A tyrosine on a loop, flanked by a methionine and a leucine, marks this site on a transposase family protein from Eubacteriales, possibly a single domain of it. The site also spans a neighbouring strand and the start of the chain. All structures and binding effects here come from computation, and none is an experimental measurement.

Target: MFNFLEMFEKSLGLKEPWKVTKAQFIEENRSVHVYVEADKNAEYPCPECNKMCKRYDYEDKERTWRHADVMLYPCFVHCMMPTVKCEEHGINVTDAPWESINPLP

Starting nanobody: QVQLVESGGGLVQAGGSLRLSCAASGADSNPYLRTWFRQAPGKEREFVAAVFRSGSNPTYLPSVKGRFTISRDNAKNTVYLQMSSLKPEDTAVYYCGGITSDDDDSSVLYFYWGQGTQVTVSS

Folding the sequences together gives this model.
């Protein structure tokens, strides 16, 4: 027996402050949905300059990414992305760490 | 806790058939996904088949689709793998599994494995 959420975290290359909080296998769609959260109290790099910034807010809508299949089920990653306020570059959405590990097909 | 026990493995000639069974026991006896995996010597464990609680729309490894059939009997908490047209490359230890949650919102998700049953297909 093992915690399936920890397996997703490793597969997505997640490190603090990112974690998988939920995963669902959906019979109707024959799909797997993985939900990632970014810690509200953490700092994130500015996407323009990589300076570590405090979280300003989150995006209004959840984003969805297509990930590699899990047990041949289509896998989708969901996250409310944090925004940062960089002194030099203003308010921007942070980059998702899993995009650099799992490029789009 | 869920306990999984596989049975039905053995030695069979190529082209033959076997039926694997996997009984589940324990307090959470109706996992929403039941699975079969296999592992041949020197290879990584690979997914074979899965079926949801409803029993409809199972998923199969492409190389076994049309030859293997997964089914479940929820009243007996048992999942089956009917294997036909067996090939030497199907030789492996077959593991059954299940995915269950201790809570309603899937924030805790467990995967269980049985001990495995050996299937050997001779040419």
């Amino acid at each position: 027996m093992f915690n399936f959420l920890e397996m997703f975290e490793k597969s997505l290359g997640l490190k603090e402050p990112w974690k998988v909080t939920k995963a669902q296998f959906i019979e109707e769609n024959r799909s797997v949905h993985v939900y990632v959260e970014a810690d509200k109290n953490a700092e994130y790099p500015c996407p323009e300059c990589n300076k570590m910034c405090k979280r300003y807010d989150y995006e209004d809508k959840e984003r969805t990414w297509r990930h590699a299949d899990v047990m041949l089920y289509p896998c989708f990653v969901h996250c409310m992305m944090p925004t940062v306020k960089c002194e030099e570059h203003g308010i921007n959405v942070t980059d998702a760490p899993w995009e650099s590990i799992n490029p789009l097909p | 806790q869920v306990q999984l026990v596989e049975s039905g493995g053995g030695l069979v000639q190529a082209g033959g058939s076997l039926r694997l069974s996997c009984a589940a026991s324990g307090a959470d006896s109706n996992p929403y996904l039941r699975t079969w995996f296999r592992q041949a010597p020197g290879k990584e464990r690979e997914f074979v088949a899965a079926v949801f609680r409803s029993g409809s729309n199972p998923t199969y490894l492409p190389s076994v689709k049309g030859r293997f059939t997964i089914s479940r009997d929820n009243a007996k908490n048992t999942v089956y793998l009917q294997m036909s047209s067996l090939k030497p490359e199907d030789t492996a230890v077959y593991y059954c599994g299940g995915i269950t949650s201790d809570d309603d919102d899937s924030s805790v998700l467990y995967f269980y494995w049985g001990q495995g049953t050996q299937v050997t297909v001779s040419s």

Both chains are numbered sequentially, without an antibody scheme. Substituted residues belong to the nanobody, and those they touch belong to the target.

## Step 1: F52Y, S54G

In CDR2, Phe52 rests against Phe25, Ile26, Glu27 and Tyr73, while Ser54 hydrogen-bonds to Glu27. What do F52Y and S54G do?

Prediction: The modelled interaction gets much weaker, with no reliable pose. The added hydroxyl may fit poorly, or Ser54's lost hydroxyl may matter.

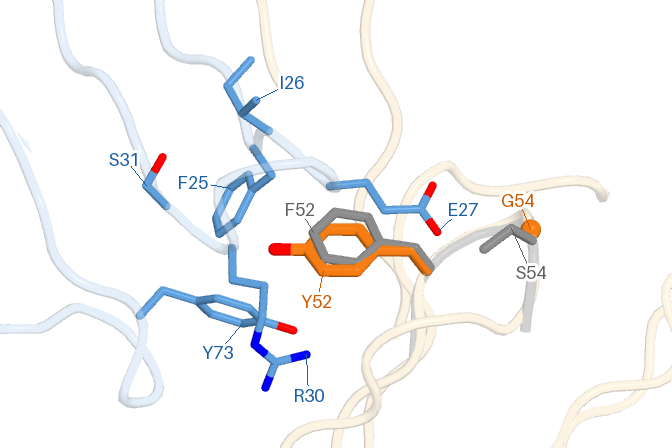
F52Y and S54G overlaid on the earlier pose near target Phe25, Glu27 and Tyr73, with old side chains gray, new ones orange and target residues blue. The close-ups each come from a single predicted structure, whose polar contacts are dashed; some don't hold up in repeat predictions, and the text doesn't count them.

## Step 2: R34M, D102P

Neither Arg34 in CDR1 nor Asp102 in CDR3 consistently touches the target. Do R34M and D102P matter?

Prediction: Predicted affinity is essentially unchanged. The replacements also stay out of contact, and the starting design remains the running best.

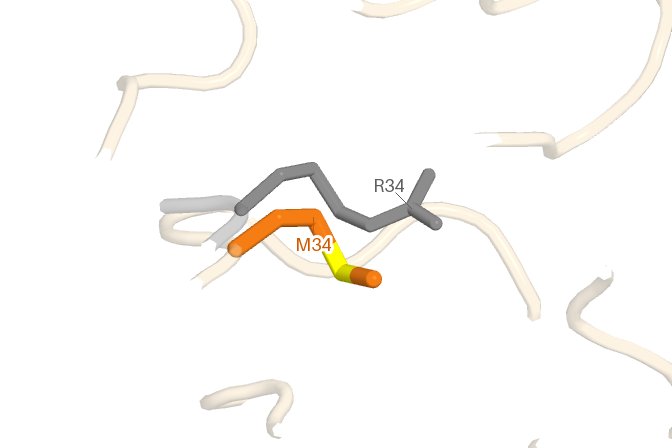
R34M, with no target residue close enough to draw.

## Step 3: F111M

Phe111 in CDR3 lies against Phe2 and Phe4, pairing backbones with Phe2. How does F111M fare?

Prediction: Modelled binding holds level, and the substitution is not kept. Methionine loses the packing against Phe2 but retains the backbone bond and Phe4 contact, so a ring seems optional.

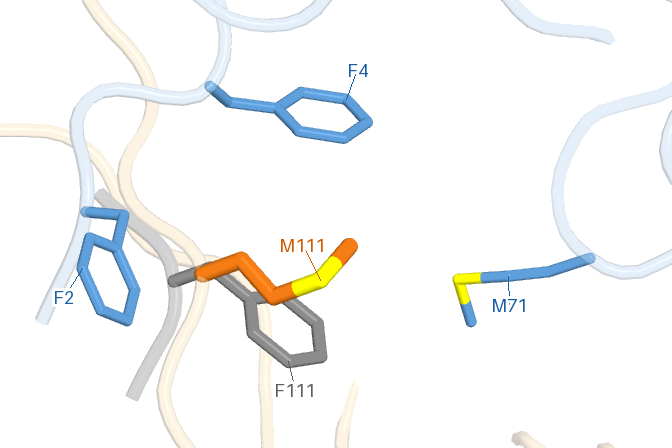
F111M beside target Phe2, Phe4 and Met71.

## Step 4: N57Y

Asn57 in CDR2 touches Arg30 and shares a backbone hydrogen bond with it. What follows from N57Y?

Prediction: It is predicted to strengthen binding and is carried forward. Tyr57 lies against Glu27 and Arg30 and gains a backbone hydrogen bond with Tyr73. Covering the charged side chains' hydrocarbon stems probably outweighs losing the Arg30 bond and nanobody Thr59's bond to Tyr73.

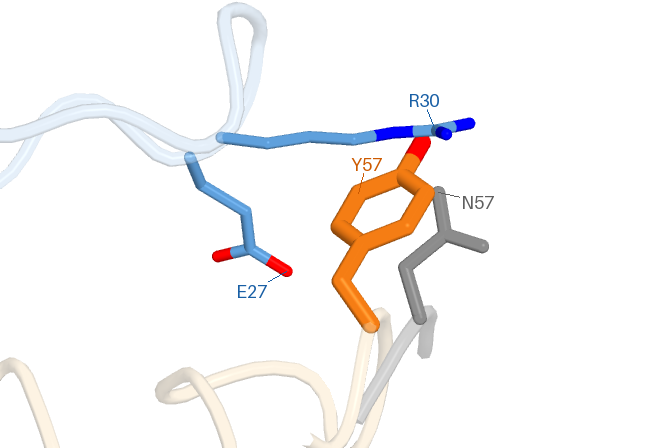
N57Y beside target Glu27 and Arg30.

## Step 5: F52W, R53A

Phe52 now contacts Phe25, Ile26, Glu27, Arg30 and Tyr73, while Arg53 grazes Glu27. What about F52W with R53A?

Prediction: Predicted affinity rises, and both are kept. Trp52 retains those neighbours and hydrogen-bonds to Tyr73, while Ala53 stays peripheral. The larger ring with its NH donor is the likelier cause, though it is not tested alone.

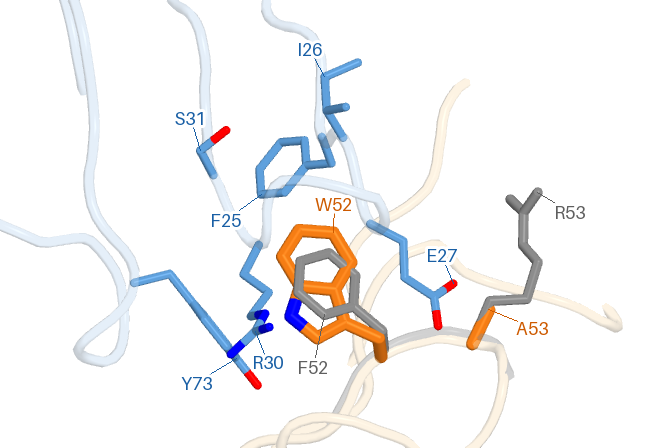
F52W and R53A near target Phe25, Glu27, Arg30 and Tyr73.

## Step 6: T35Y, A50G

Thr35 in CDR1 touches Met71. Ala50 in CDR2 touches Met71 and Tyr73, with a backbone hydrogen bond to the latter. How do T35Y and A50G fare?

Prediction: The pair is predicted to destabilize the complex and is dropped. Tyr35 still meets Met71, but Gly50 keeps only the backbone bond. Removing the methyl may leave a gap.

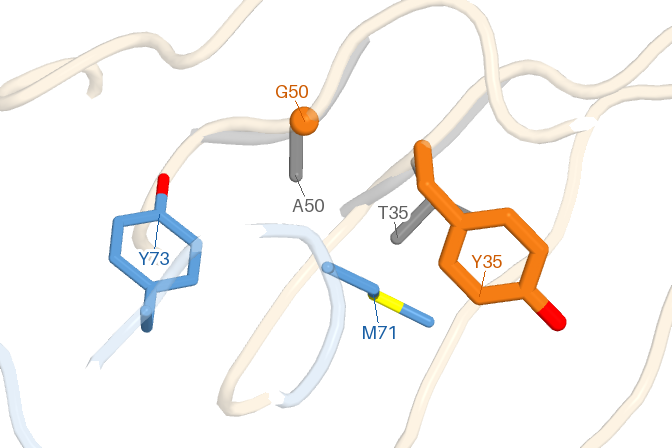
A50G and T35Y beside target Met71 and Tyr73.

## Step 7: T35Y, S106P, S107Y, F111M

Thr35 touches Met71. In CDR3, Ser106 pairs backbones with Ala23, Ser107 brushes Leu5, Thr21 and Lys22, and Phe111 contacts Phe2, Phe4 and Met71. What if T35Y, S106P, S107Y and F111M come together?

Prediction: The modelled interaction gets stronger, and all four join the running best. Tyr107 takes over the Ala23 pairing from position 106 and lies against Lys22 and Gln24. Tyr35 keeps Met71, and Met111 reaches Met7. Broader coverage of the strand may help, but no single substitution can be credited.

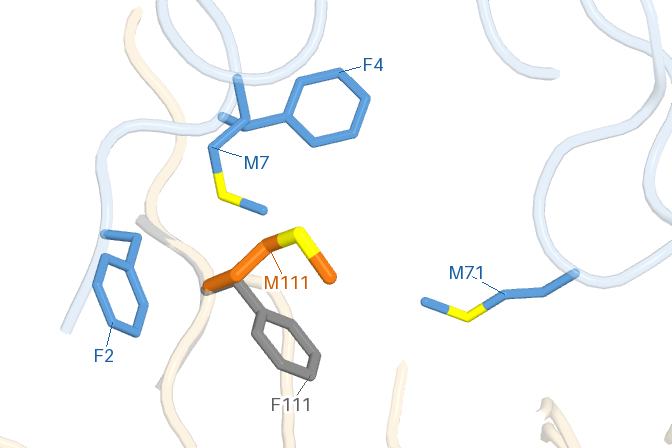
F111M among target Phe2, Phe4, Met7 and Met71.

## Step 8: Y35G, Y107Q

Tyr35 touches Met71, and Tyr107 spans Lys22 to Gln24. What is the effect of Y35G and Y107Q?

Prediction: Predicted affinity falls, so both tyrosines stay. Gly35 loses Met71, and Gln107 merely grazes Leu5, without the Ala23 pairing. Either loss could be responsible.

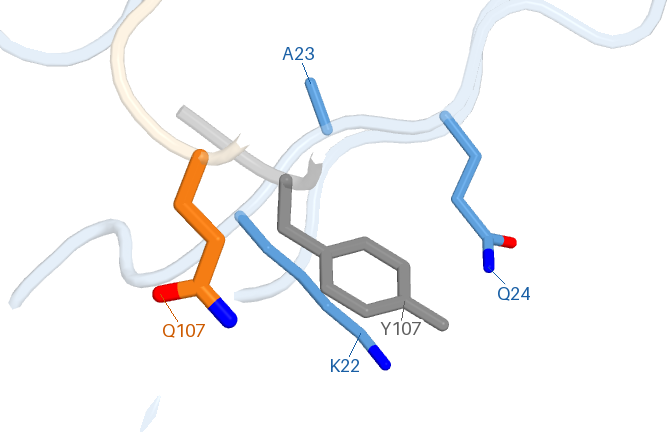
Y107Q beside target Lys22, Ala23 and Gln24.

## Step 9: Y35F, A50M, W52I, Y57S

Tyr35 and Ala50 meet Met71, while Trp52 and Tyr57 meet Glu27, Arg30 and Tyr73. What comes of Y35F, A50M, W52I and Y57S?

Prediction: The set is predicted to weaken binding greatly and is discarded. Phe35 and Met50 still touch Met71, but Ile52 retains only Glu27 and Tyr73, and Ser57 hardly reaches Arg30. Losing the CDR2 rings probably hurts, and Met50 may add crowding.

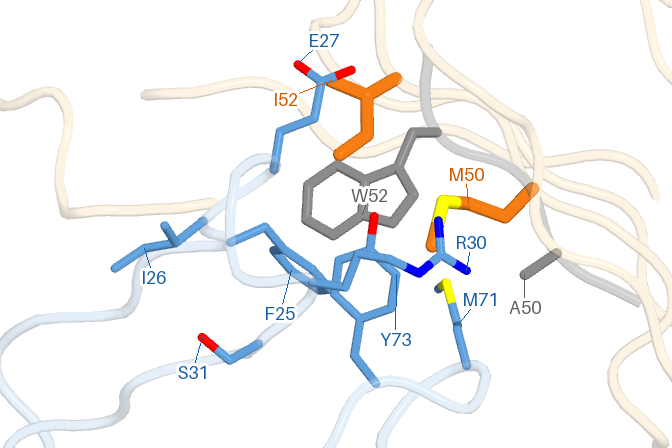
W52I and A50M near target Phe25, Glu27, Met71 and Tyr73.

## Step 10: Y32L, A53R

Tyr32 in CDR1 leans on Phe25, while Ala53 has no lasting contact. How do Y32L and A53R fare?

Prediction: They are predicted to stabilize the complex and are carried forward. Leu32 leaves Phe25 and Arg53 only grazes Glu27, so their own contacts explain little. The benefit may be indirect: nanobody Leu33 reaches Met71, Trp52 regains a Tyr73 hydrogen bond lost in step 7, and Ser54 adds a backbone bond with Glu27.

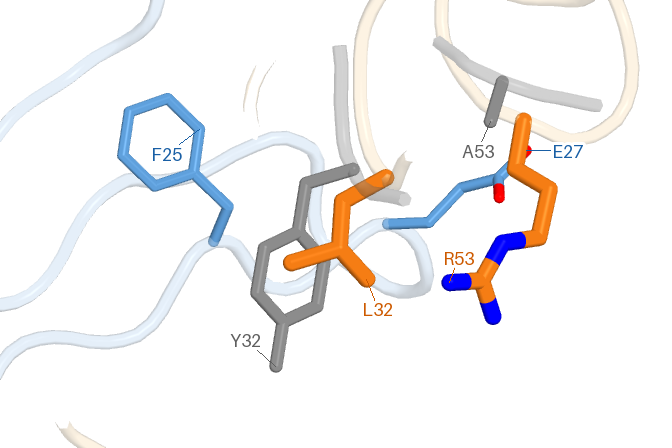
Y32L and A53R near target Phe25 and Glu27.

## Step 11: Y107S, L109H

Tyr107 spans Lys22 to Gln24. Leu109 touches Ala23, Gln24 and Phe25 and pairs backbones with Phe4. What do Y107S and L109H do?

Prediction: Predicted affinity falls sharply, and neither is kept. Ser107 makes only glancing contact, while His109 trades the Phe4 pairing for backbone bonds at Ala23 and Phe25. CDR3 seems to settle differently, perhaps because polar histidine suits this nonpolar patch poorly.

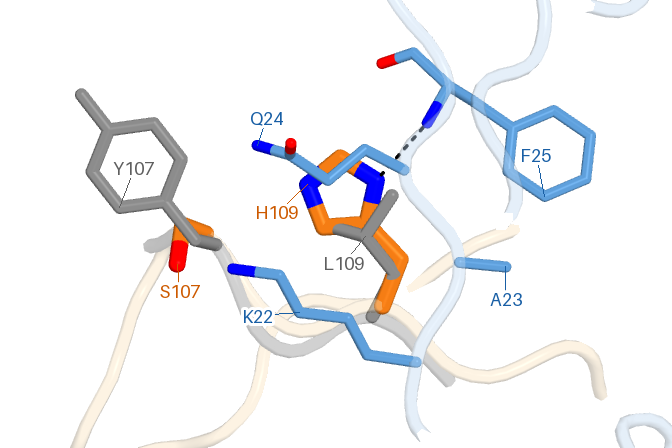
L109H and Y107S near target Lys22 to Phe25, with the old nanobody overlaid on the new pose.

## Step 12: R53N, P106M

Arg53 grazes Glu27, and Pro106 grazes Ala23. What about R53N with P106M?

Prediction: The modelled interaction gets weaker, so the running best stands. Met106 pairs backbones with Ala23 and touches Gln24, but Asn53 loses contact and the indirect gains of step 10 vanish. Those losses, or a looser loop without proline, may outweigh the new contacts.

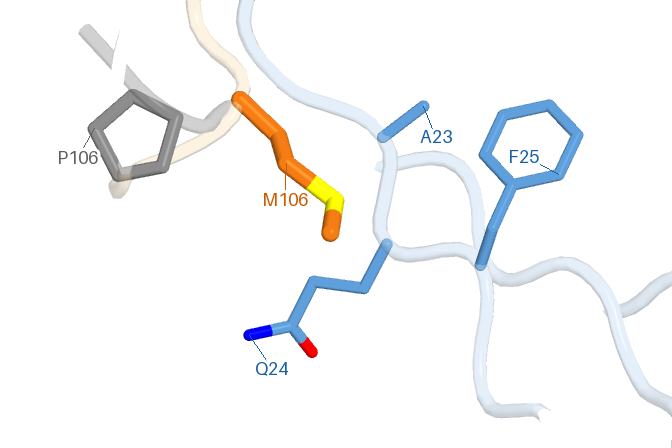
P106M beside target Ala23, Gln24 and Phe25.

## Step 13: Y107R, Y110R

Tyr107 spans Lys22 to Gln24, and Tyr110 covers Met1, Phe2 and Asn3. How do Y107R and Y110R fare?

Prediction: They are predicted to destabilize the complex severely and are dropped. Arg107 keeps its neighbours and reaches the target's Tyr35, and nanobody Asp105 gains a salt bridge with Lys22. However, Arg110 loses contact and Leu109 loses its Phe4 pairing, suggesting a poorer grip on the start of the target chain.

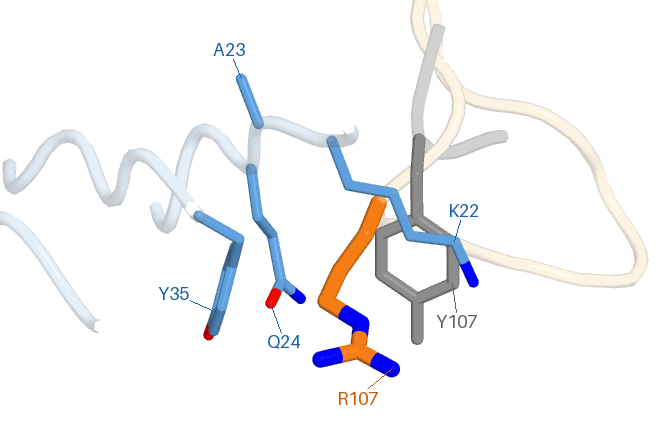
Y107R among target Lys22, Ala23, Gln24 and Tyr35.

## Step 14: Y35T, W52F, S101P, M111F

Tyr35 touches Met71, Trp52 hydrogen-bonds to Tyr73, Ser101 has no lasting contact, and Met111 meets Phe4 and Met7. What follows from Y35T, W52F, S101P and M111F?

Prediction: Predicted affinity falls, and the set is discarded. Thr35 keeps Met71 and Pro101 stays clear, but Phe52 lacks the hydrogen bond and Phe111 packs against Phe2 and Met71 instead. This fits a preference for Trp52 without isolating it.

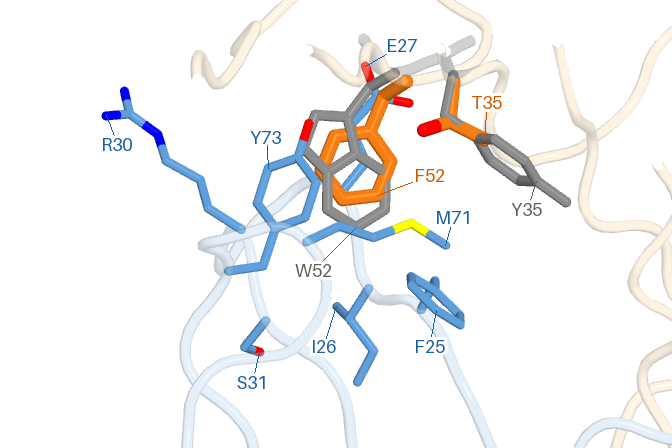
W52F and Y35T near target Phe25, Met71 and Tyr73.

## Step 15: I99T

Ile99 in CDR3 rests against Phe25. What does I99T do?

Prediction: This substitution alone is predicted to weaken binding greatly, leaving no dependable pose, so isoleucine stays. Threonine is also branched but is smaller and polar, probably a poor partner for a phenyl ring.

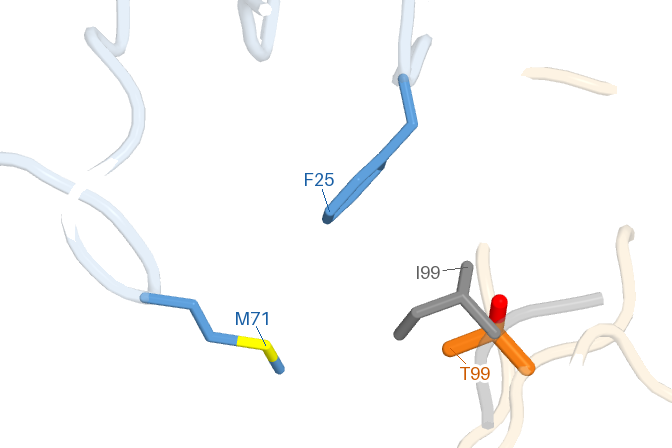
I99T overlaid on the earlier pose, beside target Phe25 and Met71.

## Step 16: A50T

Ala50 sits against Met71 and Tyr73. How does A50T fare?

Prediction: The modelled interaction gets far weaker, and alanine stays. Thr50 hydrogen-bonds to Met71's backbone and touches Tyr73, but loses the Tyr73 backbone bond. Nanobody Leu33 and Phe37 also lose Met71, suggesting that the branched side chain disturbs a tight fit.

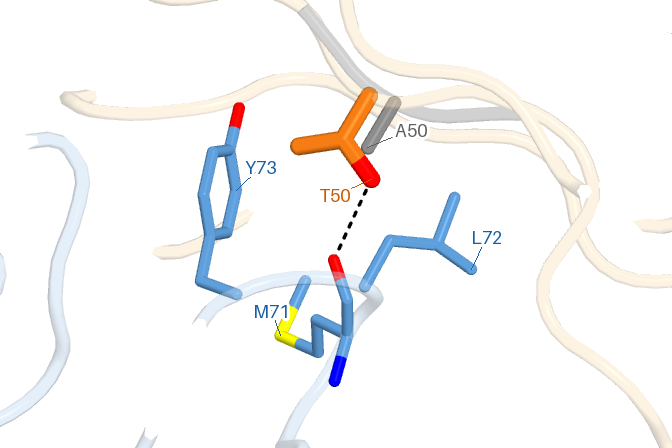
A50T beside target Met71, Leu72 and Tyr73.

## Step 17: A50Y

With Ala50 still against Met71 and Tyr73, what about A50Y?

Prediction: Predicted affinity falls steeply, and the substitution is dropped. The pose shifts, Tyr50 meets the target's Ser100, and nanobody Leu33 and Tyr35 lose Met71. The ring is probably too bulky for the original arrangement.

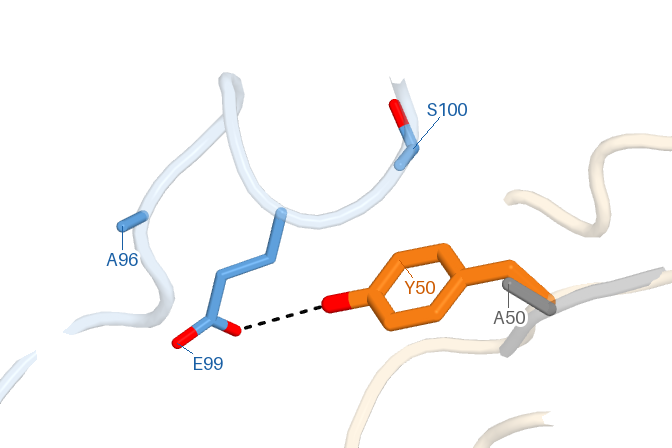
A50Y near target Ala96, Glu99 and Ser100, with the old nanobody overlaid on the new pose.

## Step 18: S54T, S56A

Ser54 hydrogen-bonds to Glu27, which Ser56 only brushes. Do S54T and S56A matter?

Prediction: Modelled binding stays about the same, and neither is kept. Thr54 loses a backbone bond but retains a hydrogen bond and adds packing against Glu27, plausibly an even trade. Ala56 remains peripheral.

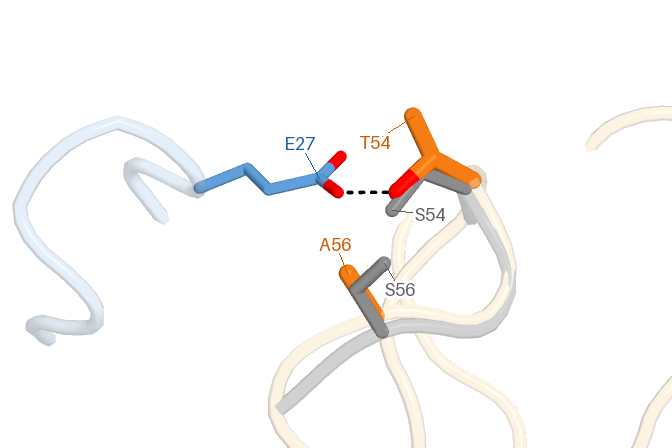
S54T and S56A beside target Glu27.

## What the target wants

The overall best comes from step 10 and carries Y32L, T35Y, F52W, N57Y, S106P, S107Y and F111M. Its interface is modelled with confidence, and it is predicted to bind far more strongly than the starting nanobody.

Final nanobody: QVQLVESGGGLVQAGGSLRLSCAASGADSNPLLRYWFRQAPGKEREFVAAVWRSGSYPTYLPSVKGRFTISRDNAKNTVYLQMSSLKPEDTAVYYCGGITSDDDDPYVLYMYWGQGTQVTVSS

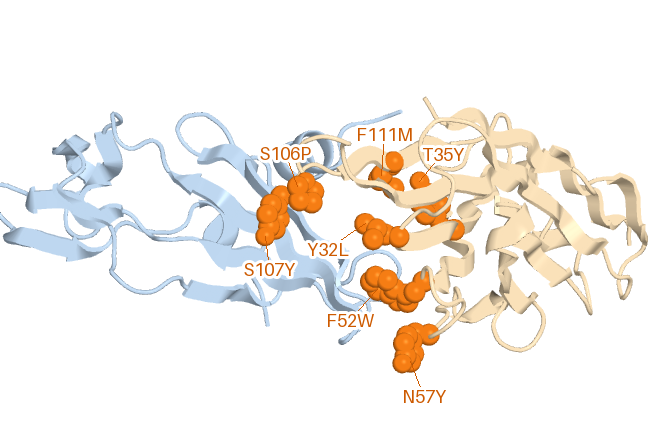
The final complex, with the target pale blue, the nanobody pale orange and side chains that differ from the start as orange spheres.

Around the target's Met71, Leu72 and Tyr73, the predictions favor nonpolar and aromatic cover from nanobody Leu33, Tyr35, Phe37 and Phe47, with a small alanine at 50. Beside target Glu27 and Arg30, they favor large rings, Trp52 and Tyr57, that also hydrogen-bond with Tyr73, plus serine or threonine at 54.

In CDR3, they favor hydrophobic Ile99 and Leu109 against target Phe25, Tyr107 along the strand, and Tyr110 over the first target residues. Nanobody positions 107, 109 and 111 pair backbones with target Ala23, Phe4 and Phe2, and 111 accepts methionine or phenylalanine.

The clearest things to avoid are threonine or tyrosine at 50 and threonine at 99, each predicted to be very costly alone. Combinations that remove the rings at 52, 57, 107 or 110 also fare poorly, and a new hydrogen bond or salt bridge does not appear to make up for disrupted packing.